Student: How can a binder grip a surface that mixes greasy helical side chains, charged arginines and a loop with exposed backbone? The target is a bacterial STAS/SEC14 domain-containing protein, and the binder is a 64-residue minibinder.

Target: MRFDIARDDERRQLIVTVSGPVTTEDVSKLIAAVRGESVSTYGLLYDAREIDVNGEMTAYYIRDLAASARLHAPLGGASIAIVTNNEALHGLARMYASLIEGSGYLVEVFQDRESAARWLDETSIDRH

Starting binder: MEFEEEFEEFLKLLKEIKGYSEEEKLEIFGKGYQAYLKQKDPELAEKFEKELEKKLEEVKRRNQ

In silico complex, binder last:
């Protein structure tokens, strides 16, 4: 998996673009990189439109990613926007969202970056 | 990974989701997961669909 992280300090958003085949090592690297930005109060935008999740390990990856997110949940909560452009990836993103929403995350899934970024702007007013 | 292992991981995933009945989880999330499998591995998706329907029938029978 390849990822790119961009900070938008004016909007208080961390924008993560991911692509290619997912591995557990790459997921761990991504989580560490996002945490290393030290902007836990920022809205998180994951653009996952180009990601390739292995079919025979899909549930394992989702459970592992969700467990990590729950373990590292920020005390003040966090907003996460996930961008997907197909129905299959949308379903996976909804499963992930359902696993972590009880840990103080607010998660929504979108079909485009603009809608995701706007939603993050709206939810960041409720957090400090 | 074998189909049986993947289906068990899916069931474990569903147990961790809150706010839904067991029937709702299978219908809502089972359909989404099957759609993804169809994209990646149609034979695996067909096996998943059969097991999902069996599990759903078991759950419906228990709730009668």
């Amino acid at each position: 998996m390849r990822f790119d992280i961009a900070r938008d300090d004016e909007r208080r958003q961390l924008i993560v673009t991911v692509s290619g085949p997912v591995t557990t090592e790459d997921v761990s690297k991504l989580i560490a990189a996002v945490r290393g930005e030290s902007v836990s109060t920022y809205g998180l935008l994951y653009d996952a439109r180009e990601i390739d999740v292995n079919g025979e390990m899909t549930a394992y990856y989702i459970r592992d990613l969700a467990a990590s997110a729950r373990l590292h949940a920020p005390l003040g909560g966090a907003s996460i926007a996930i961008v997907t452009n197909n129905e299959a990836l949308h379903g996976l993103a909804r499963m992930y969202a359902s696993l972590i929403e009880g840990s103080g995350y607010l998660v929504e899934v979108f079909q485009d970056r603009e809608s995701a970024a706007r939603w993050l702007d709206e939810t960041s007013i409720d957090r400090h | 990974m074998e189909f049986e292992e993947e289906f068990e991981e899916f069931l474990k995933l569903l147990k961790e989701i809150k706010g839904y009945s067991e029937e709702e989880k299978l219908e809502i999330f089972g359909k989404g997961y099957q759609a993804y499998l169809k994209q990646k591995d149609p034979e695996l998706a067909e096996k998943f669909e059969k097991e999902l329907e069996k599990k759903l029938e078991e759950v419906k029978r228990r709730n009668q």

Tutor: It has to bury hydrophobic surface while giving partners to the polar groups it covers. Every structure and outcome here is a computed prediction, not an experimental finding.

Student: The first round is E6L. Binder Glu6 lies against target Glu56 and hydrogen-bonds to the backbone of Thr58 and Ala59. Should I prioritize it?

Tutor: No, predicted binding falls sharply, and no reliable pose emerges. The carboxylate probably caps the start of a target helix, which leucine cannot do.

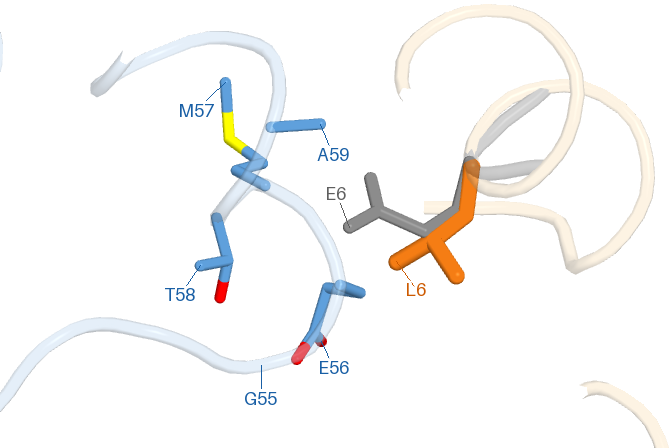
E6L overlaid on the earlier pose near target Glu56, Thr58 and Ala59, with the old side chain gray, the new one orange and target residues blue. Here and below, any dashes link polar atoms that lie close in one sampled model; the text follows the consensus of the predictions, so the two can differ.

Student: Binder Tyr33 contacts target Thr58, Ala59 and Met95, and hydrogen-bonds to the Ala59 backbone. How does Y33W affect the favourability of binding?

Tutor: It goes down in the prediction, leaving the placement uncertain. Tryptophan is bulkier and lacks the hydroxyl, so it may suit neither the space nor the bond.

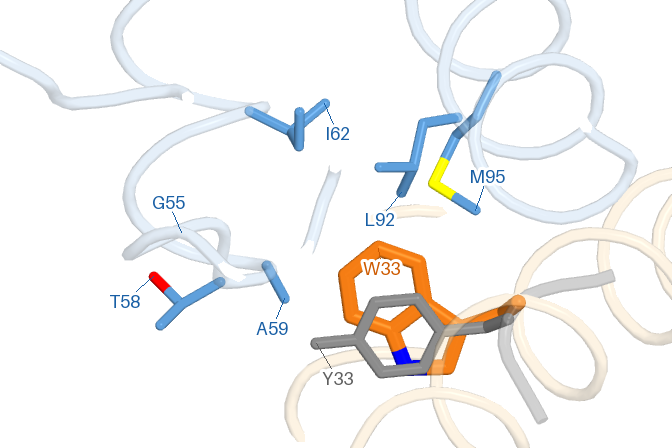
Y33W near target Thr58, Ala59 and Met95.

Student: Binder Glu16 forms salt bridges with target Arg63 and Arg70. Would E16T mature affinity?

Tutor: No, it severely erodes predicted affinity, with no dependable pose. Short, neutral threonine presumably cannot satisfy the arginines.

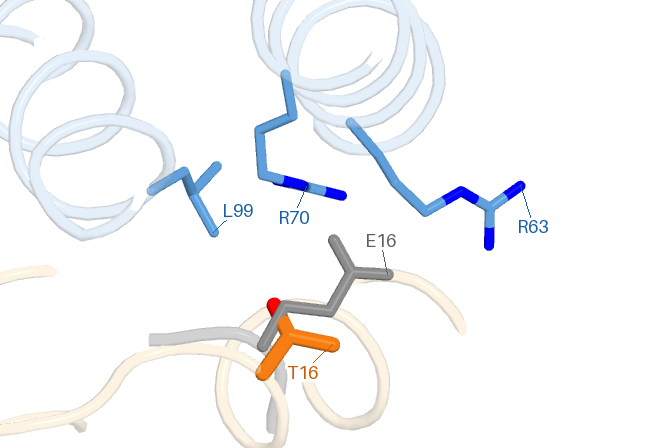
E16T near target Arg63 and Arg70.

Student: Leu44, in the binder's third helix, grazes target Gly55 and Glu56. Is L44K worth prioritizing?

Tutor: Yes, predicted binding rises, and L44K enters the parent sequence. Lysine grazes the same residues, so the contacts don't explain the gain, though a positive charge near Glu56 may help.

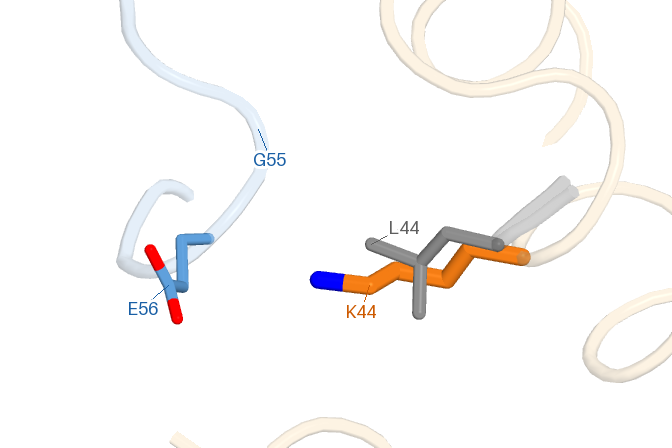
L44K near target Gly55 and Glu56.

Student: Binder loop residue Ile17 rests on target Ser98 and Leu99. What does I17M do to the favourability of binding?

Tutor: It drops steeply in the model, and the pose is unresolved. Flexible methionine may fit less snugly than branched isoleucine.

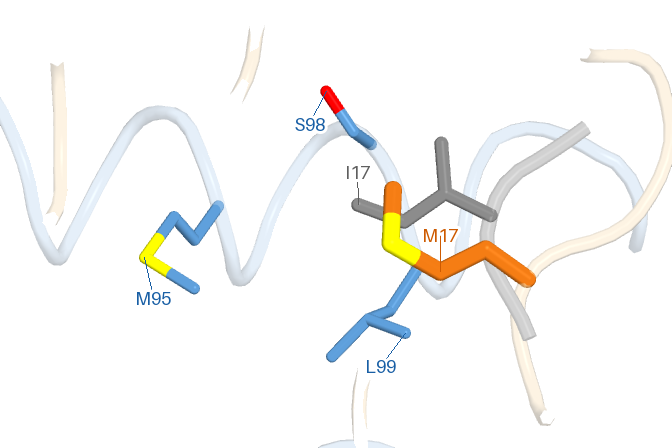
I17M near target Ser98 and Leu99.

Student: Binder Tyr36 hydrogen-bonds to the target's Val53 backbone and contacts Val53, Thr58, Ala88 and Leu92. Is Y36L affinity-maturing?

Tutor: No, predicted affinity erodes greatly, without a credible pose. Leucine keeps the greasiness but probably lacks the reach, and it has no hydroxyl.

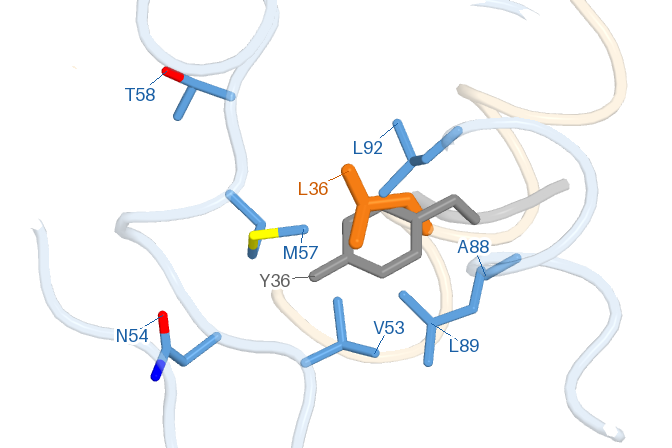
Y36L near target Val53, Thr58, Ala88 and Leu92.

Student: Binder loop residue Tyr20 only brushes target Ser98. Should I prioritize Y20D?

Tutor: No, predicted binding falls a long way, and the placement is unreliable. So light a contact hardly explains that; the ring may support the binder's own loop.

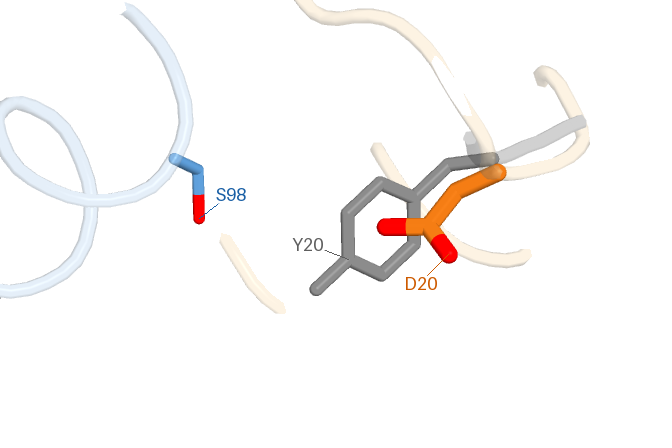
Y20D near target Ser98.

Student: How does I17L, again at the binder's contact with target Ser98 and Leu99, affect favourability?

Tutor: It is computed to go far down, with no trustworthy pose. Both leucine and methionine are hydrophobic, so isoleucine's branching next to the backbone seems to matter.

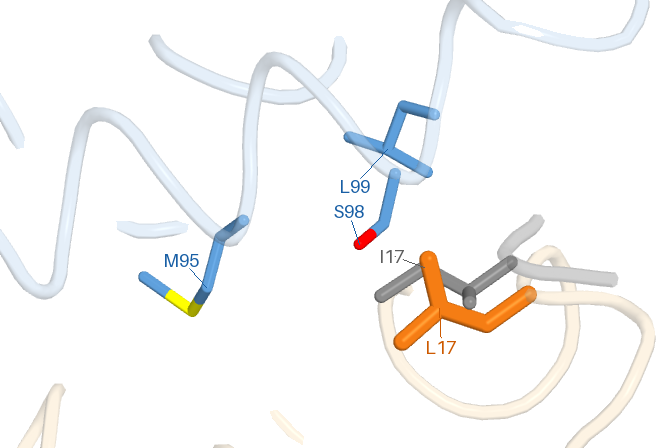
I17L near target Ser98 and Leu99.

Student: This round combines K18R in the binder's loop with G32T in its second helix. Neither old residue steadily contacts the target. Does the pair mature affinity?

Tutor: Yes, predicted affinity improves, and both join the parent sequence. Binder Arg18 skims target Ser98, while binder Thr32 settles against target Gly91. Threonine may fill space that two facing glycines leave open, but neither substitution can be credited alone.

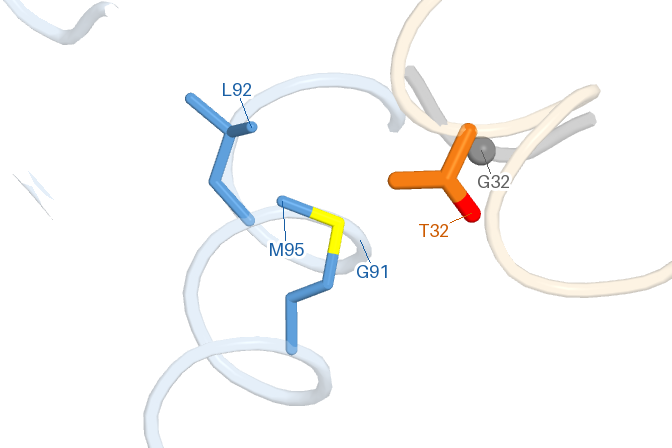
G32T near target Gly91, Leu92 and Met95.

Student: Binder Leu13 nestles among target Ala59, Ile62, Arg63, Met95 and Leu99. Should I prioritize L13I?

Tutor: No, predicted binding falls heavily. Isoleucine keeps the other contacts but misses Ile62, and binder Tyr36 loses its hold on target Val53 and the Asn54 backbone. Leucine's shape probably reaches deeper and seats the binder better.

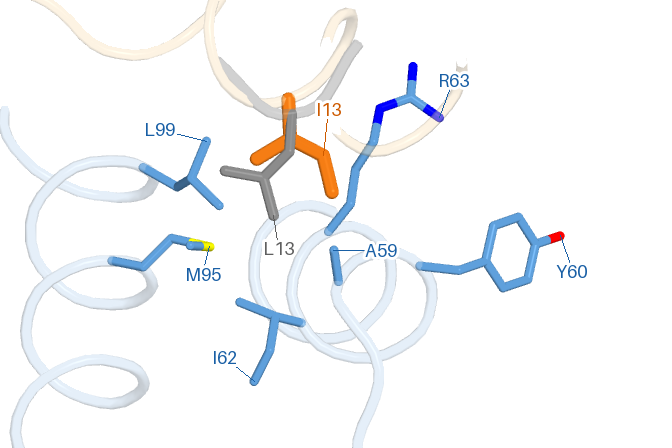
L13I near target Ala59, Ile62, Arg63, Met95 and Leu99.

Student: With binder Arg18 skimming target Ser98, how does R18H affect favourability?

Tutor: Predicted favourability plunges, and no clear pose remains. The contacts offer little explanation, although a long, positive side chain such as lysine or arginine may suit this loop.

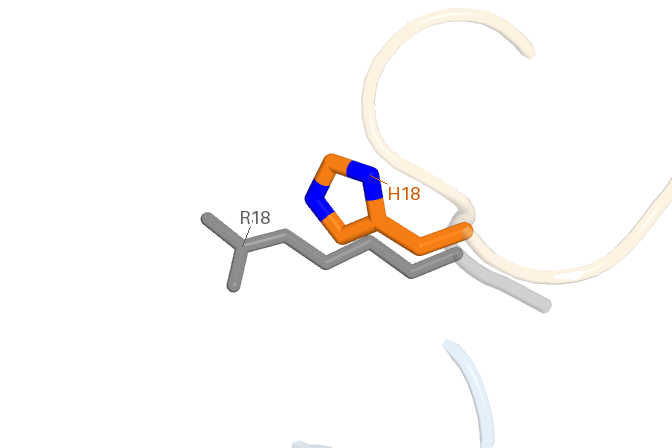
R18H, with no target residue close enough to be drawn.

Student: Would Y20P, replacing the binder ring that brushes target Ser98, mature affinity?

Tutor: No, it erodes predicted affinity. Proline makes no lasting target contact. Binder Phe10 and Thr32 pick up target Met95, and binder Lys40 bonds to the target's Gly55 backbone, but binder Tyr36 loses target Val53 and its Asn54 backbone bond. As with aspartate, removing the ring may unsettle the loop.

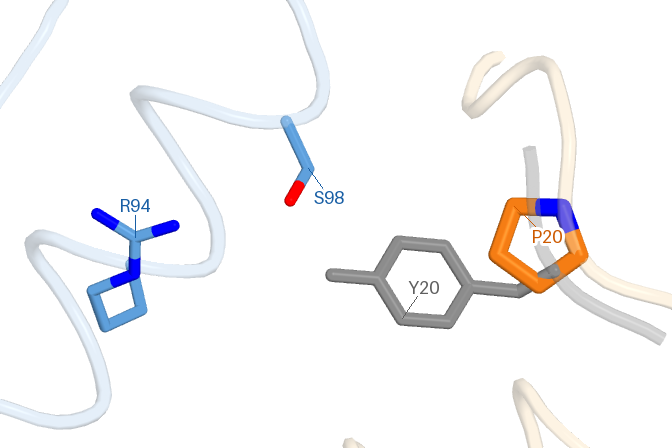
Y20P near target Arg94 and Ser98.

Student: Does L13S, in the target's pocket between Ala59, Ile62, Arg63, Met95 and Leu99, deserve priority?

Tutor: No, predicted binding collapses, with no convincing pose. Small, polar serine likely leaves the pocket unfilled.

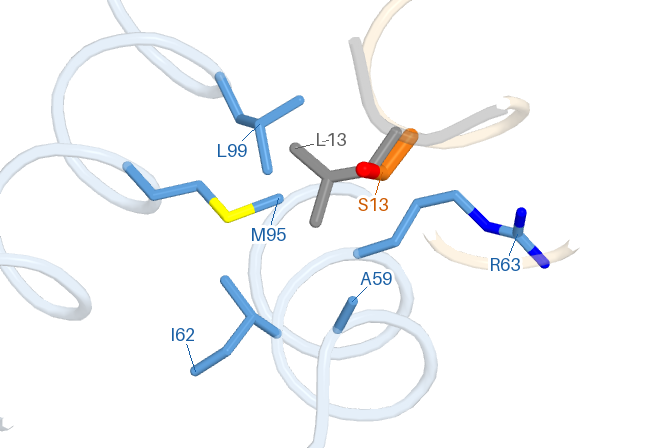
L13S near target Ile62, Met95 and Leu99.

Student: Binder Tyr36 now lies along target Val53, Asn54, Gly55, Met57 and Leu92, bonding to the backbone of Asn54, Glu56 and Met57. How does Y36N affect favourability?

Tutor: It goes far down in the model. Asparagine retains only the Met57 bond and Leu92 contact. Binder Lys40 gains a salt bridge to target Glu56, while binder Glu16 loses its bridge to target Arg70. With leucine also faring poorly, this position seems to need ring and hydroxyl together.

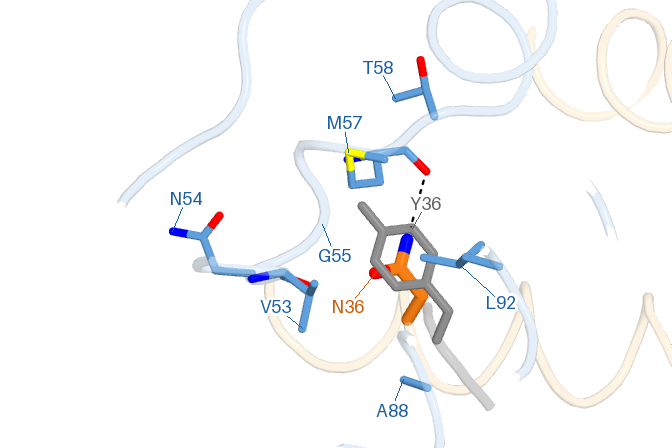
Y36N near target Val53, Asn54, Met57 and Leu92.

Student: Binder Lys40 currently rests on target Gly55. Is K40Y affinity-maturing?

Tutor: Yes, it matures predicted affinity and enters the parent sequence. Tyrosine covers target Asn54 and Gly55, and binder Gln39 gains a hydrogen bond to target Asn86 and contact with Ala88. A flat ring probably lies well on this exposed loop.

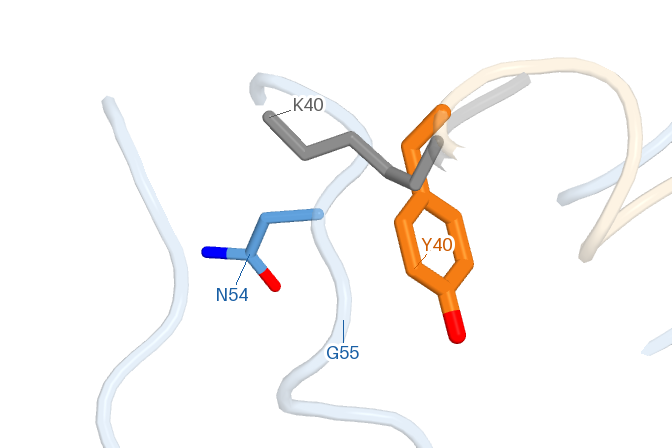
K40Y near target Asn54 and Gly55.

Student: Binder Glu9 touches target Tyr60 and forms a salt bridge with Arg63. Should I prioritize E9M?

Tutor: No, predicted binding falls. Methionine contacts target Ala59, Tyr60 and Arg63, and binder Phe10 reaches target Met95, but the salt bridge disappears and binder Lys12 leaves target Arg63. The extra packing apparently cannot replace charge pairing.

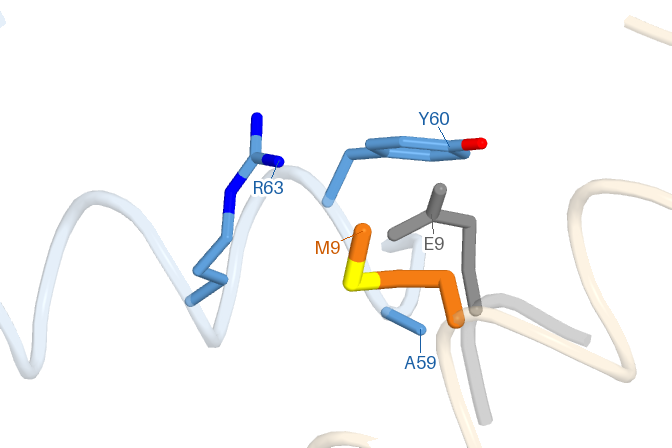
E9M near target Ala59, Tyr60 and Arg63.

Student: Which design comes out best overall?

Tutor: The one carrying K18R, G32T, K40Y and L44K. It is predicted to bind far better than the start, with a confidently modelled interface.

Final binder: MEFEEEFEEFLKLLKEIRGYSEEEKLEIFGKTYQAYLKQYDPEKAEKFEKELEKKLEEVKRRNQ

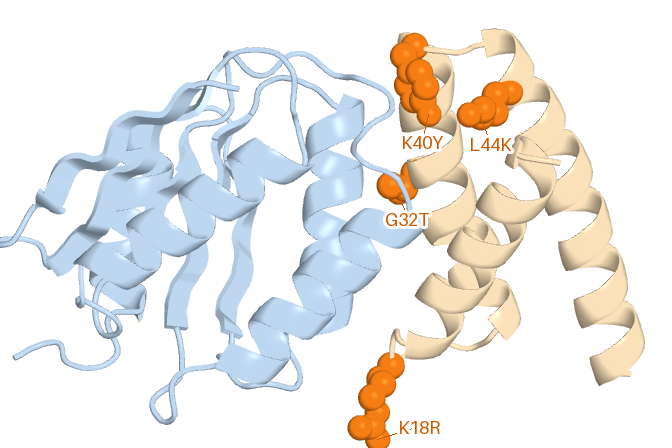
The final complex, with the target pale blue, the binder pale orange and side chains that differ from the start as orange spheres.

Student: So what does this target want from a binder?

Tutor: The predictions favor precisely shaped hydrophobic residues against the target's helices: binder Leu13 in the pocket by Ile62, Met95 and Leu99, and binder Ile17 on Ser98 and Leu99. They favor binder tyrosines at 33 and 36, combining packing with bonds to target backbone, and at 40, over the target's loop. Binder Glu9 and Glu16 supply negative charge for the target's arginines, while binder Glu6 suits the backbone it meets in the starting pose.

At the edges, they favor binder Lys44, Tyr20, and Arg18 together with Thr32. They disfavor neutralizing those glutamates, replacing the ring at binder position 20, putting histidine at 18, or reshaping the central side chains, even with close chemical relatives.